Researcher: The target is 8-oxo-dGTP diphosphatase from Thermoplasmata: MIVTAAIIFKGEKILIAKRRHQWEFPGGRLEKGETMEECIVREIKEELNIDIAIIKKFMVVRNEEIELHVFIARYLEGEIKLNFHQDAKWIGLEELNEHEFLPLDRKIVERLLKSKQLSQGFNNKAD

The starting binder is a nanobody: QVQLQESGGGLVQPGGSLRLSCAASGDVGSILIGGWYRQSPGKQRELVATIFSAASTDHVYSVKGRFTISRENAKNAWYLQMNSLKPEDTGVYYCHAFNFKGRTSWGQGTQVTVSS

Predicted structure:
Amino acid sequence: MIVTAAIIFKGEKILIAKRRHQWEFPGGRLEKGETMEECIVREIKEELNIDIAIIKKFMVVRNEEIELHVFIARYLEGEIKLNFHQDAKWIGLEELNEHEFLPLDRKIVERLLKSKQLSQGFNNKAD
Amino acid sequence: QVQLQESGGGLVQPGGSLRLSCAASGDVGSILIGGWYRQSPGKQRELVATIFSAASTDHVYSVKGRFTISRENAKNAWYLQMNSLKPEDTGVYYCHAFNFKGRTSWGQGTQVTVSS
């Protein structure tokens, strides 16, 4: 089953959303006849009532049942409505480890934090 | 803050090649994604190619089969190699960065003209 998710940036914060007991990056199942980008934009509008711009595909993560395709996106506009999730938050990257994520989404957290660490290793302006 | 400077644009014949360079300065460690957009007169700016800043120095992402993006980690730079250029590739090319602070940065643009 192909599922999409988005890491949505609004300033320094990213959006996480809660299903029952655990947090996830919001998204949904790919439908026939749509691209993954179309799927993400549609699902985020349906579930949370916000508009986003897709920037770049970030990673794919899998288990026995799901192939999860993850995208970097930027918030454009809209006020969050909880049409599906029990909660939603804009949090800083440093707060990610304070939240309990679904198993596949924990892998997204790990990769995102690693990417930030590696990018900071390139912050050397000559000698 | 991140500052971006393009170079390498110019006039070239159809079928020719150009290599655009984007040099980043300032808060370069905050960059998550580097890239290139282009804009023809009267049209909206369109995405050409992107590359993750955390990728290896030789990471290459081919777009439209004729263009290749690459990154040089030690120089905080990324490049757009444009081959088999056509008149429709004419436009202003902007380097672009998206950072972990959710901010987009743009260069000033470099003109690419493909004409006989």

How does it sit?

Modeller: Every structure and outcome here is predicted, not measured. Binder L32 and I33 in CDR1, F52 in CDR2 and F98 in CDR3 cover a largely hydrophobic patch on the target's strands, including F9, I55, F58 and I72. Binder S53 and F100 reach the helix around target S119, while binder K101 and G102 pair with the backbone of the target's G11–E12 loop.

Researcher: Take D27E and L32A. Binder D27 has no steady contact, and L32 rests on target F9 and I72. Is this variant stronger or weaker?

Modeller: Much weaker, by prediction, with no reliable pose. Alanine may be too short to cover that patch, though neither edit is tested alone.

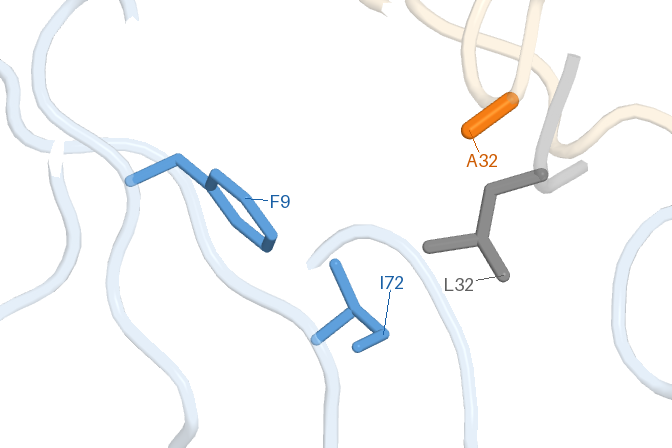
L32A beside target F9 and I72, with the old side chain gray, the new one orange and target residues blue. Dashes in these pictures mark polar contacts in a single prediction; only those that persist from model to model count as bonds in the text.

Researcher: Would G26E and D27N strengthen the grip? Neither old residue steadily touches the target.

Modeller: Yes, predicted binding strengthens greatly, and this becomes the incumbent. Neither new residue makes steady contact, but the pose shifts. Binder S53 gains a hydrogen bond to the backbone of target S115, and binder D58 meets target K56, which loses its hydrogen bonds to binder T50. The contacts don't explain how the edits cause this.

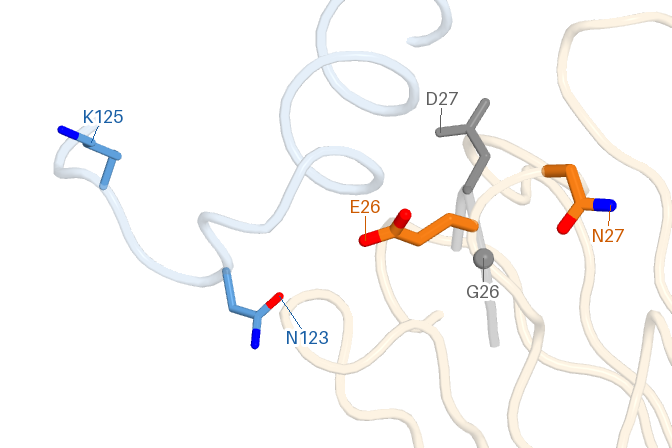
G26E and D27N, with target N123 and K125.

Researcher: Consider S30Y, L32M, F100N and K101F. Binder S30 grazes the helix, L32 covers the patch, F100 spans target F9, L93 and the helix, and K101 meets target E12. Is binding retained, exceeded or reduced?

Modeller: It is predicted to fall far short, without a dependable placement. Replacing a broad aromatic contact with small, polar asparagine is one plausible cause.

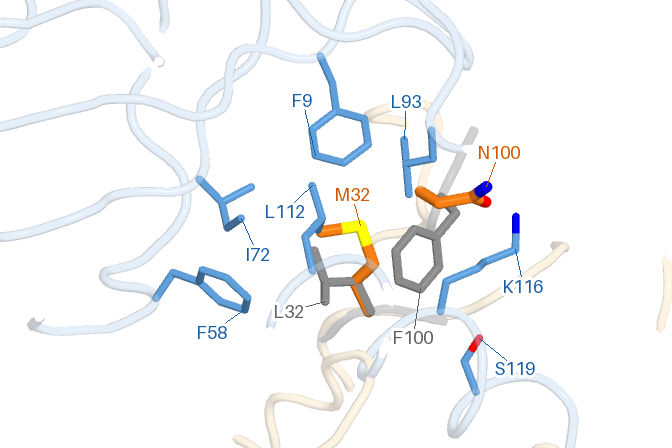
F100N and L32M on the incumbent's pose, with target F9, I72 and L93.

Researcher: Binder S53 bonds to target S115, and K101 lies against target E12. Do S53R and K101R help or hurt?

Modeller: They hurt badly in the model, and no clear pose emerges. Arginine may fit poorly where little serine approaches the helix backbone.

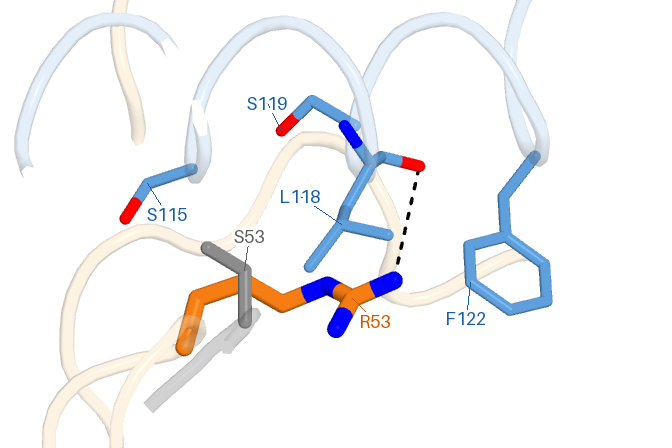
S53R, with target S115, L118 and S119.

Researcher: Is the I33L, F52Y, D58N and K101L variant stronger or weaker? The old residues touch target I72, K56 and F58, K56, and E12, respectively.

Modeller: Far weaker, as computed, with its position unresolved. Neutral asparagine cannot keep binder D58's salt bridge to target K56, which may contribute.

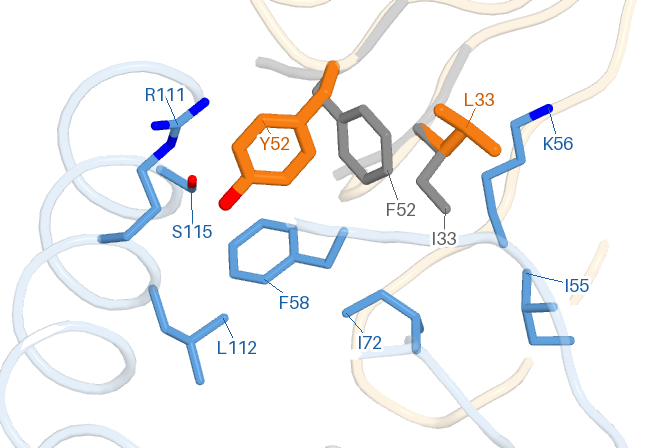
F52Y and I33L on the incumbent's pose, with target K56, F58 and I72.

Researcher: Binder S56 brushes target R111, and G102 shares a backbone hydrogen bond with target G11. Would S56K and G102N tighten the grip?

Modeller: No, the predicted grip weakens sharply, leaving no trustworthy pose. Lysine may repel the target arginine, and the backbone pairing may depend on glycine's flexibility.

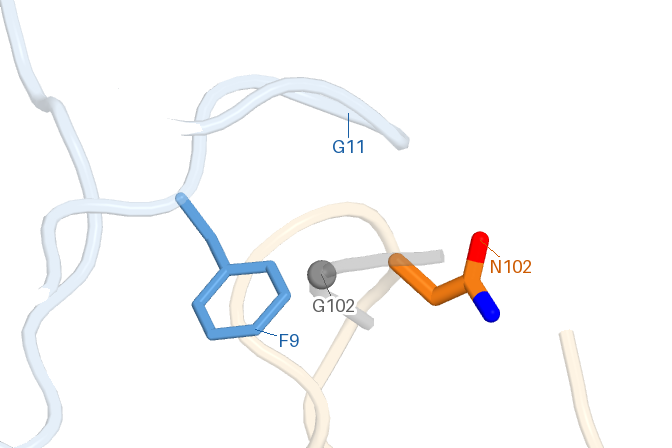
G102N on the incumbent's pose, with target F9 and G11.

Researcher: L32S, F52L, F100P and K101V replace contacts with the target's patch, helix and E12. Does this match, exceed or fall short of the incumbent?

Modeller: It falls far short in the prediction, which cannot place it reliably. The edits remove much hydrophobic surface, and proline may also distort CDR3.

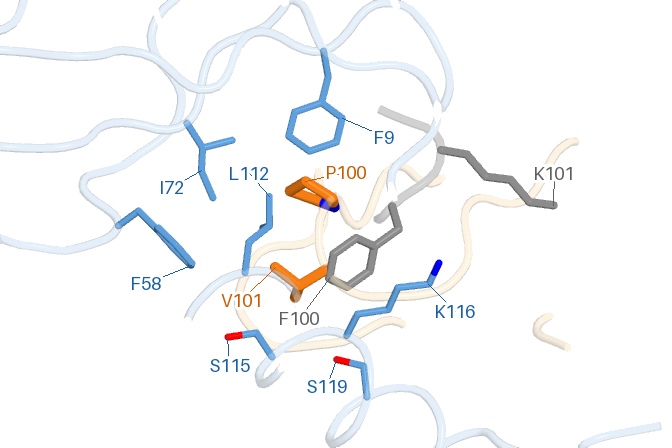
F100P and K101V, with target F9, K116 and S119.

Researcher: Do N27D, S53G, K101A and T104D help or hurt? Binder N27 has no steady partner, while S53, K101 and T104 engage target S115, E12 and R74, respectively.

Modeller: They hurt predicted binding greatly. Binder D104 forms a salt bridge with target R74, but G53 and A101 hardly reach the target, and binder D58 loses its bridge to target K56. The new charge pair apparently cannot offset the other changes.

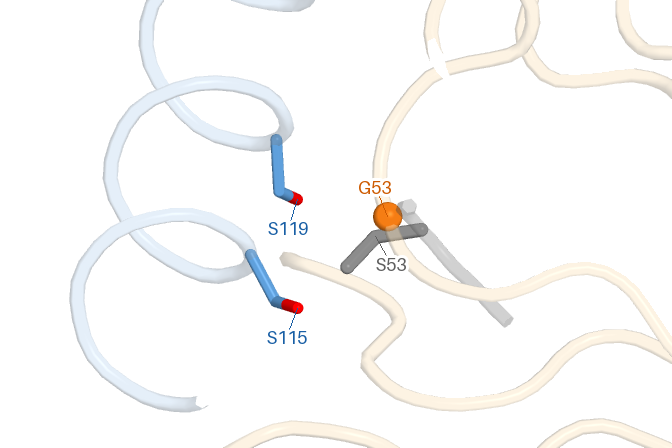
S53G, with target S115 and S119.

Researcher: What about S30N, A54G, K101R and T104D? Binder S30 and A54 skim the helix, K101 touches target E12, and T104 hydrogen-bonds to target R74. Stronger or weaker?

Modeller: Weaker, as modelled. Binder R101 pairs with the backbone of target E12, and D104 bridges to target R74, but binder framework residue N73 loses its hydrogen bond to target L118. Gains at the loop may come at the helix's expense.

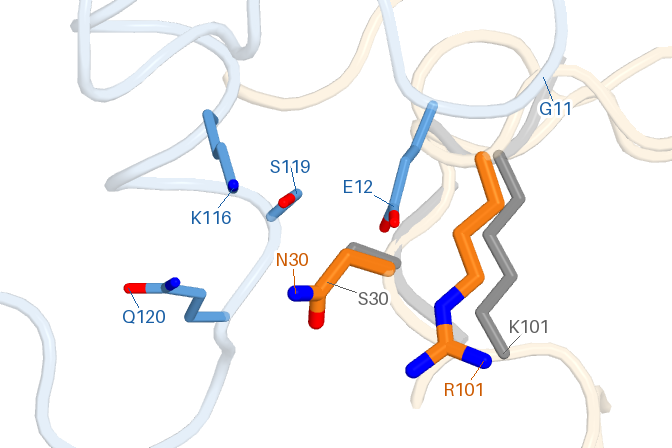
S30N and K101R, with target E12, S119 and Q120.

Researcher: Binder F98 lies on target F9, I55 and I72, and K101 on target E12. Would F98A and K101H strengthen binding?

Modeller: No, it is expected to weaken severely, and no convincing pose appears. Losing the ring probably leaves a hollow over the patch.

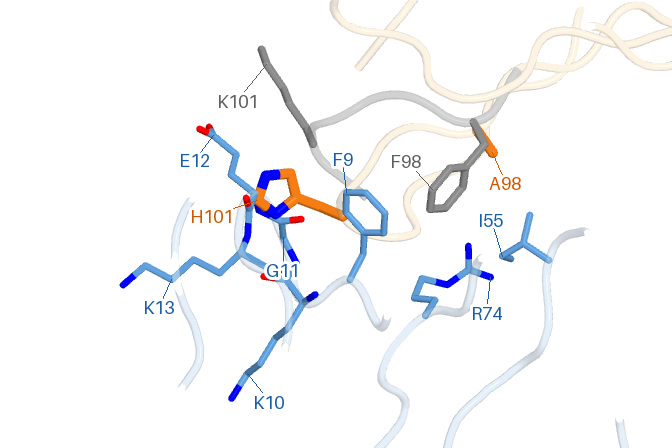
F98A and K101H on the incumbent's pose, with target F9, E12 and I55.

Researcher: Now F52L, S53L, G102D and T104R. The old residues' partners include target F58, S115, G11 and R74, respectively. Does binding hold, rise or fall?

Modeller: Computed binding falls steeply, with no settled placement. Leucine lacks serine's hydrogen-bonding hydroxyl, and arginine would put positive charge beside target R74. Either could matter.

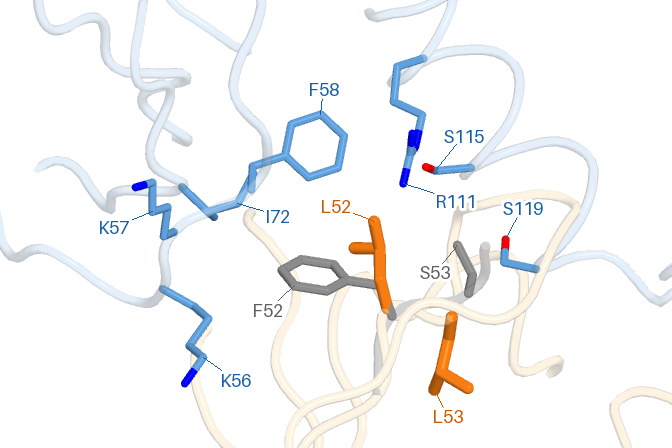
F52L and S53L on the incumbent's pose, with target K56, F58 and S115.

Researcher: Do S30N, L32F, A54G and T104L help or hurt? Binder S30 and A54 skim the helix, L32 covers target F9 and I72, and T104 bonds to target R74.

Modeller: They help, by prediction, and all four carry into the new incumbent. Binder F32 keeps leucine's partners and adds target F58, L112 and S115. Binder L104 lies against target I55 and R74, and N30 against target S119 and Q120, while G54 stays marginal. Fuller hydrophobic packing is the likely reason, since S30N and A54G also appear in a losing variant, but no edit is isolated.

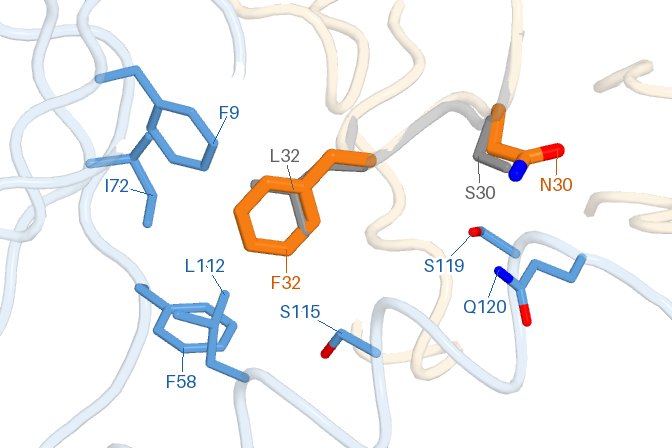
L32F and S30N, with target F9, F58, L112 and Q120.

Researcher: Binder F52 sits on target K56 and F58, and K101 now just grazes the target loop. Is F52I with K101R stronger or weaker?

Modeller: Weaker, in the model. Binder I52 keeps the same partners and R101 meets target E12, but binder N73 again loses its bond to target L118. A branched side chain may cover this surface less well than a flat ring.

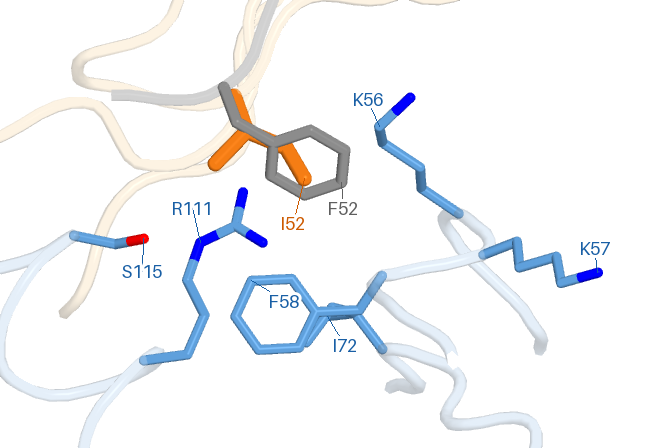
F52I, with target K56 and F58.

Researcher: Would F98K and L104W improve the grip? Both old residues touch target I55 and R74, and binder F98 also covers target F9 and I72.

Modeller: No, the modelled grip is far weaker and the pose uncertain. Lysine would bring charge onto a greasy patch, and tryptophan may crowd its edge.

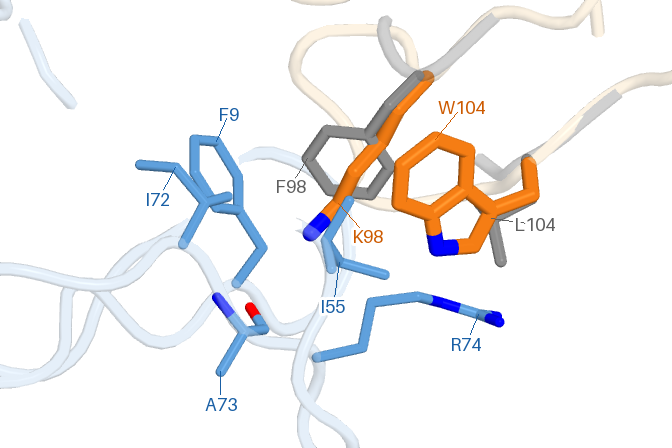
F98K and L104W on the incumbent's pose, with target F9, I55 and R74.

Researcher: Consider T50R, F52L, F98I and F100S. Binder T50 touches target K56, and the phenylalanines cover the patch and helix. Does this equal, exceed or trail the incumbent?

Modeller: It is predicted to trail far behind, lacking a credible pose. Removing three rings together probably dismantles the interface's core.

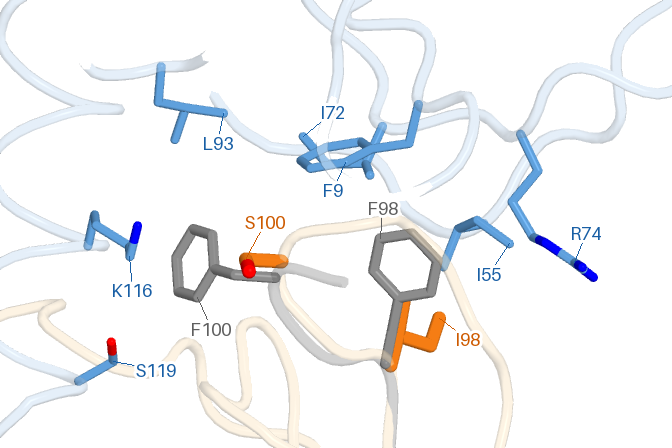
F100S and F98I on the incumbent's pose, with target F9, I72 and L93.

Researcher: Do I33Q, T50E, G54F and F100W help or hurt? Binder I33 touches target I72, T50 meets target K56, G54 brushes the helix, and F100 lies between that helix and target F9.

Modeller: They hurt heavily, as computed, and no firm pose results. Glutamine adds polarity at the patch, and the bulkier residues may not fit beside the helix.

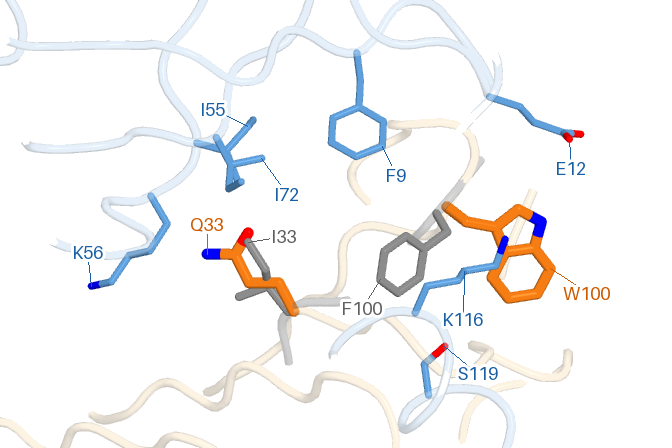
F100W and I33Q on the incumbent's pose, with target F9, I72 and K116.

Researcher: Take F32L, F52I, S53R and K101R. Binder F32 spans patch and helix, F52 meets target K56 and F58, S53 bonds to target S115, and K101 grazes the loop. Stronger or weaker?

Modeller: Much weaker, by prediction. Binder R53 still bonds to target S115 and R101 meets target E12, but binder L32 reaches only target F9 and I72, I52 loses target K56, and N73 leaves target L118. Thinner packing plausibly contributes.

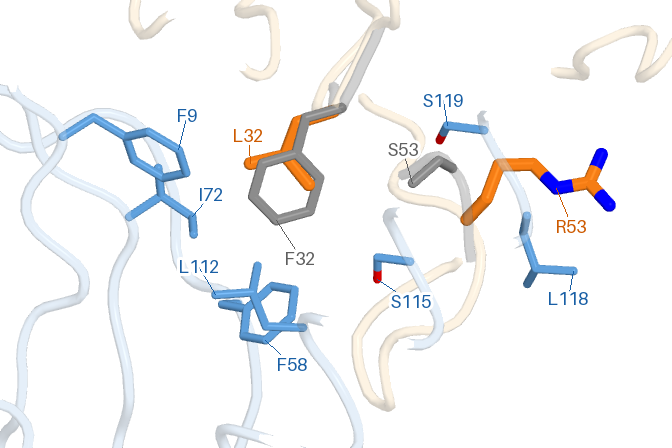
F32L and S53R, with target F9, F58 and S115.

Researcher: Binder S53 contacts target S115 and S119, and F98 covers the patch and target R74. Would S53Y and F98W strengthen the grip?

Modeller: No, the expected grip weakens greatly, with no reliable placement. Both sites may lack room for larger side chains.

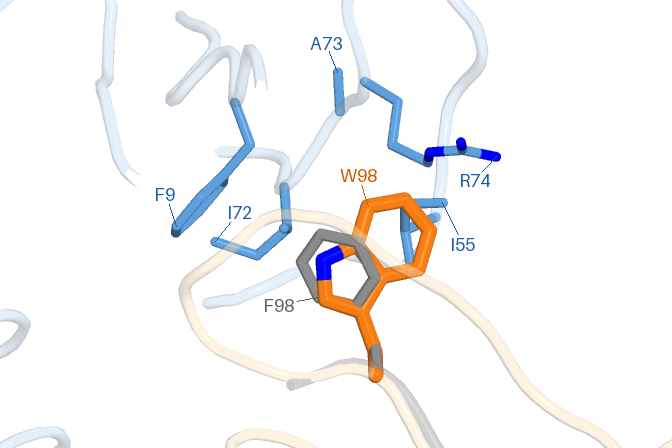
F98W on the incumbent's pose, with target F9, I55, I72 and R74.

Researcher: Which design comes out best?

Modeller: The one carrying G26E, D27N, S30N, L32F, A54G and T104L, with a confidently modelled interface and far better predicted binding than the start: QVQLQESGGGLVQPGGSLRLSCAASENVGNIFIGGWYRQSPGKQRELVATIFSGASTDHVYSVKGRFTISRENAKNAWYLQMNSLKPEDTGVYYCHAFNFKGRLSWGQGTQVTVSS

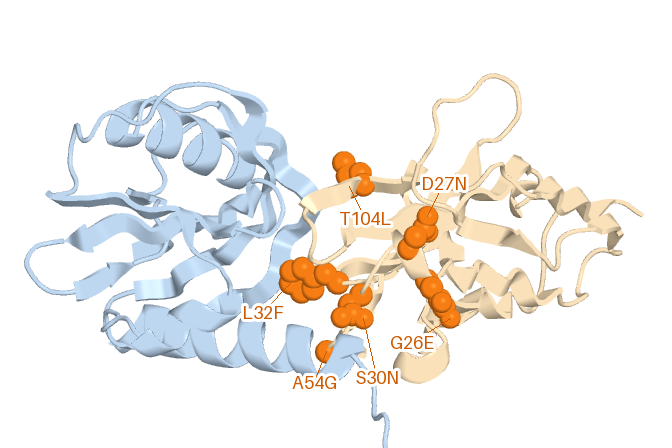
The final complex, with the target pale blue, the binder pale orange and side chains that differ from the start as orange spheres.

Researcher: What does this target want from a binder?

Modeller: The predictions favor hydrophobic cover across the target's strands and adjoining helix: phenylalanine at binder positions 32, 52, 98 and 100, flanked by I33 and L104. Around that core they favor compact polar residues, with binder S53 and N73 bonding to the helix backbone, N30 resting against the helix, and D58 pairing with target K56. They also favor binder E26 and N27 together, despite their lack of steady contact.

They disfavor shrinking those rings, enlarging them, putting charge on the patch, or replacing binder S53 or G102. No variant editing binder K101 improves either. Because the edits always come in groups, these preferences for single positions remain inferences.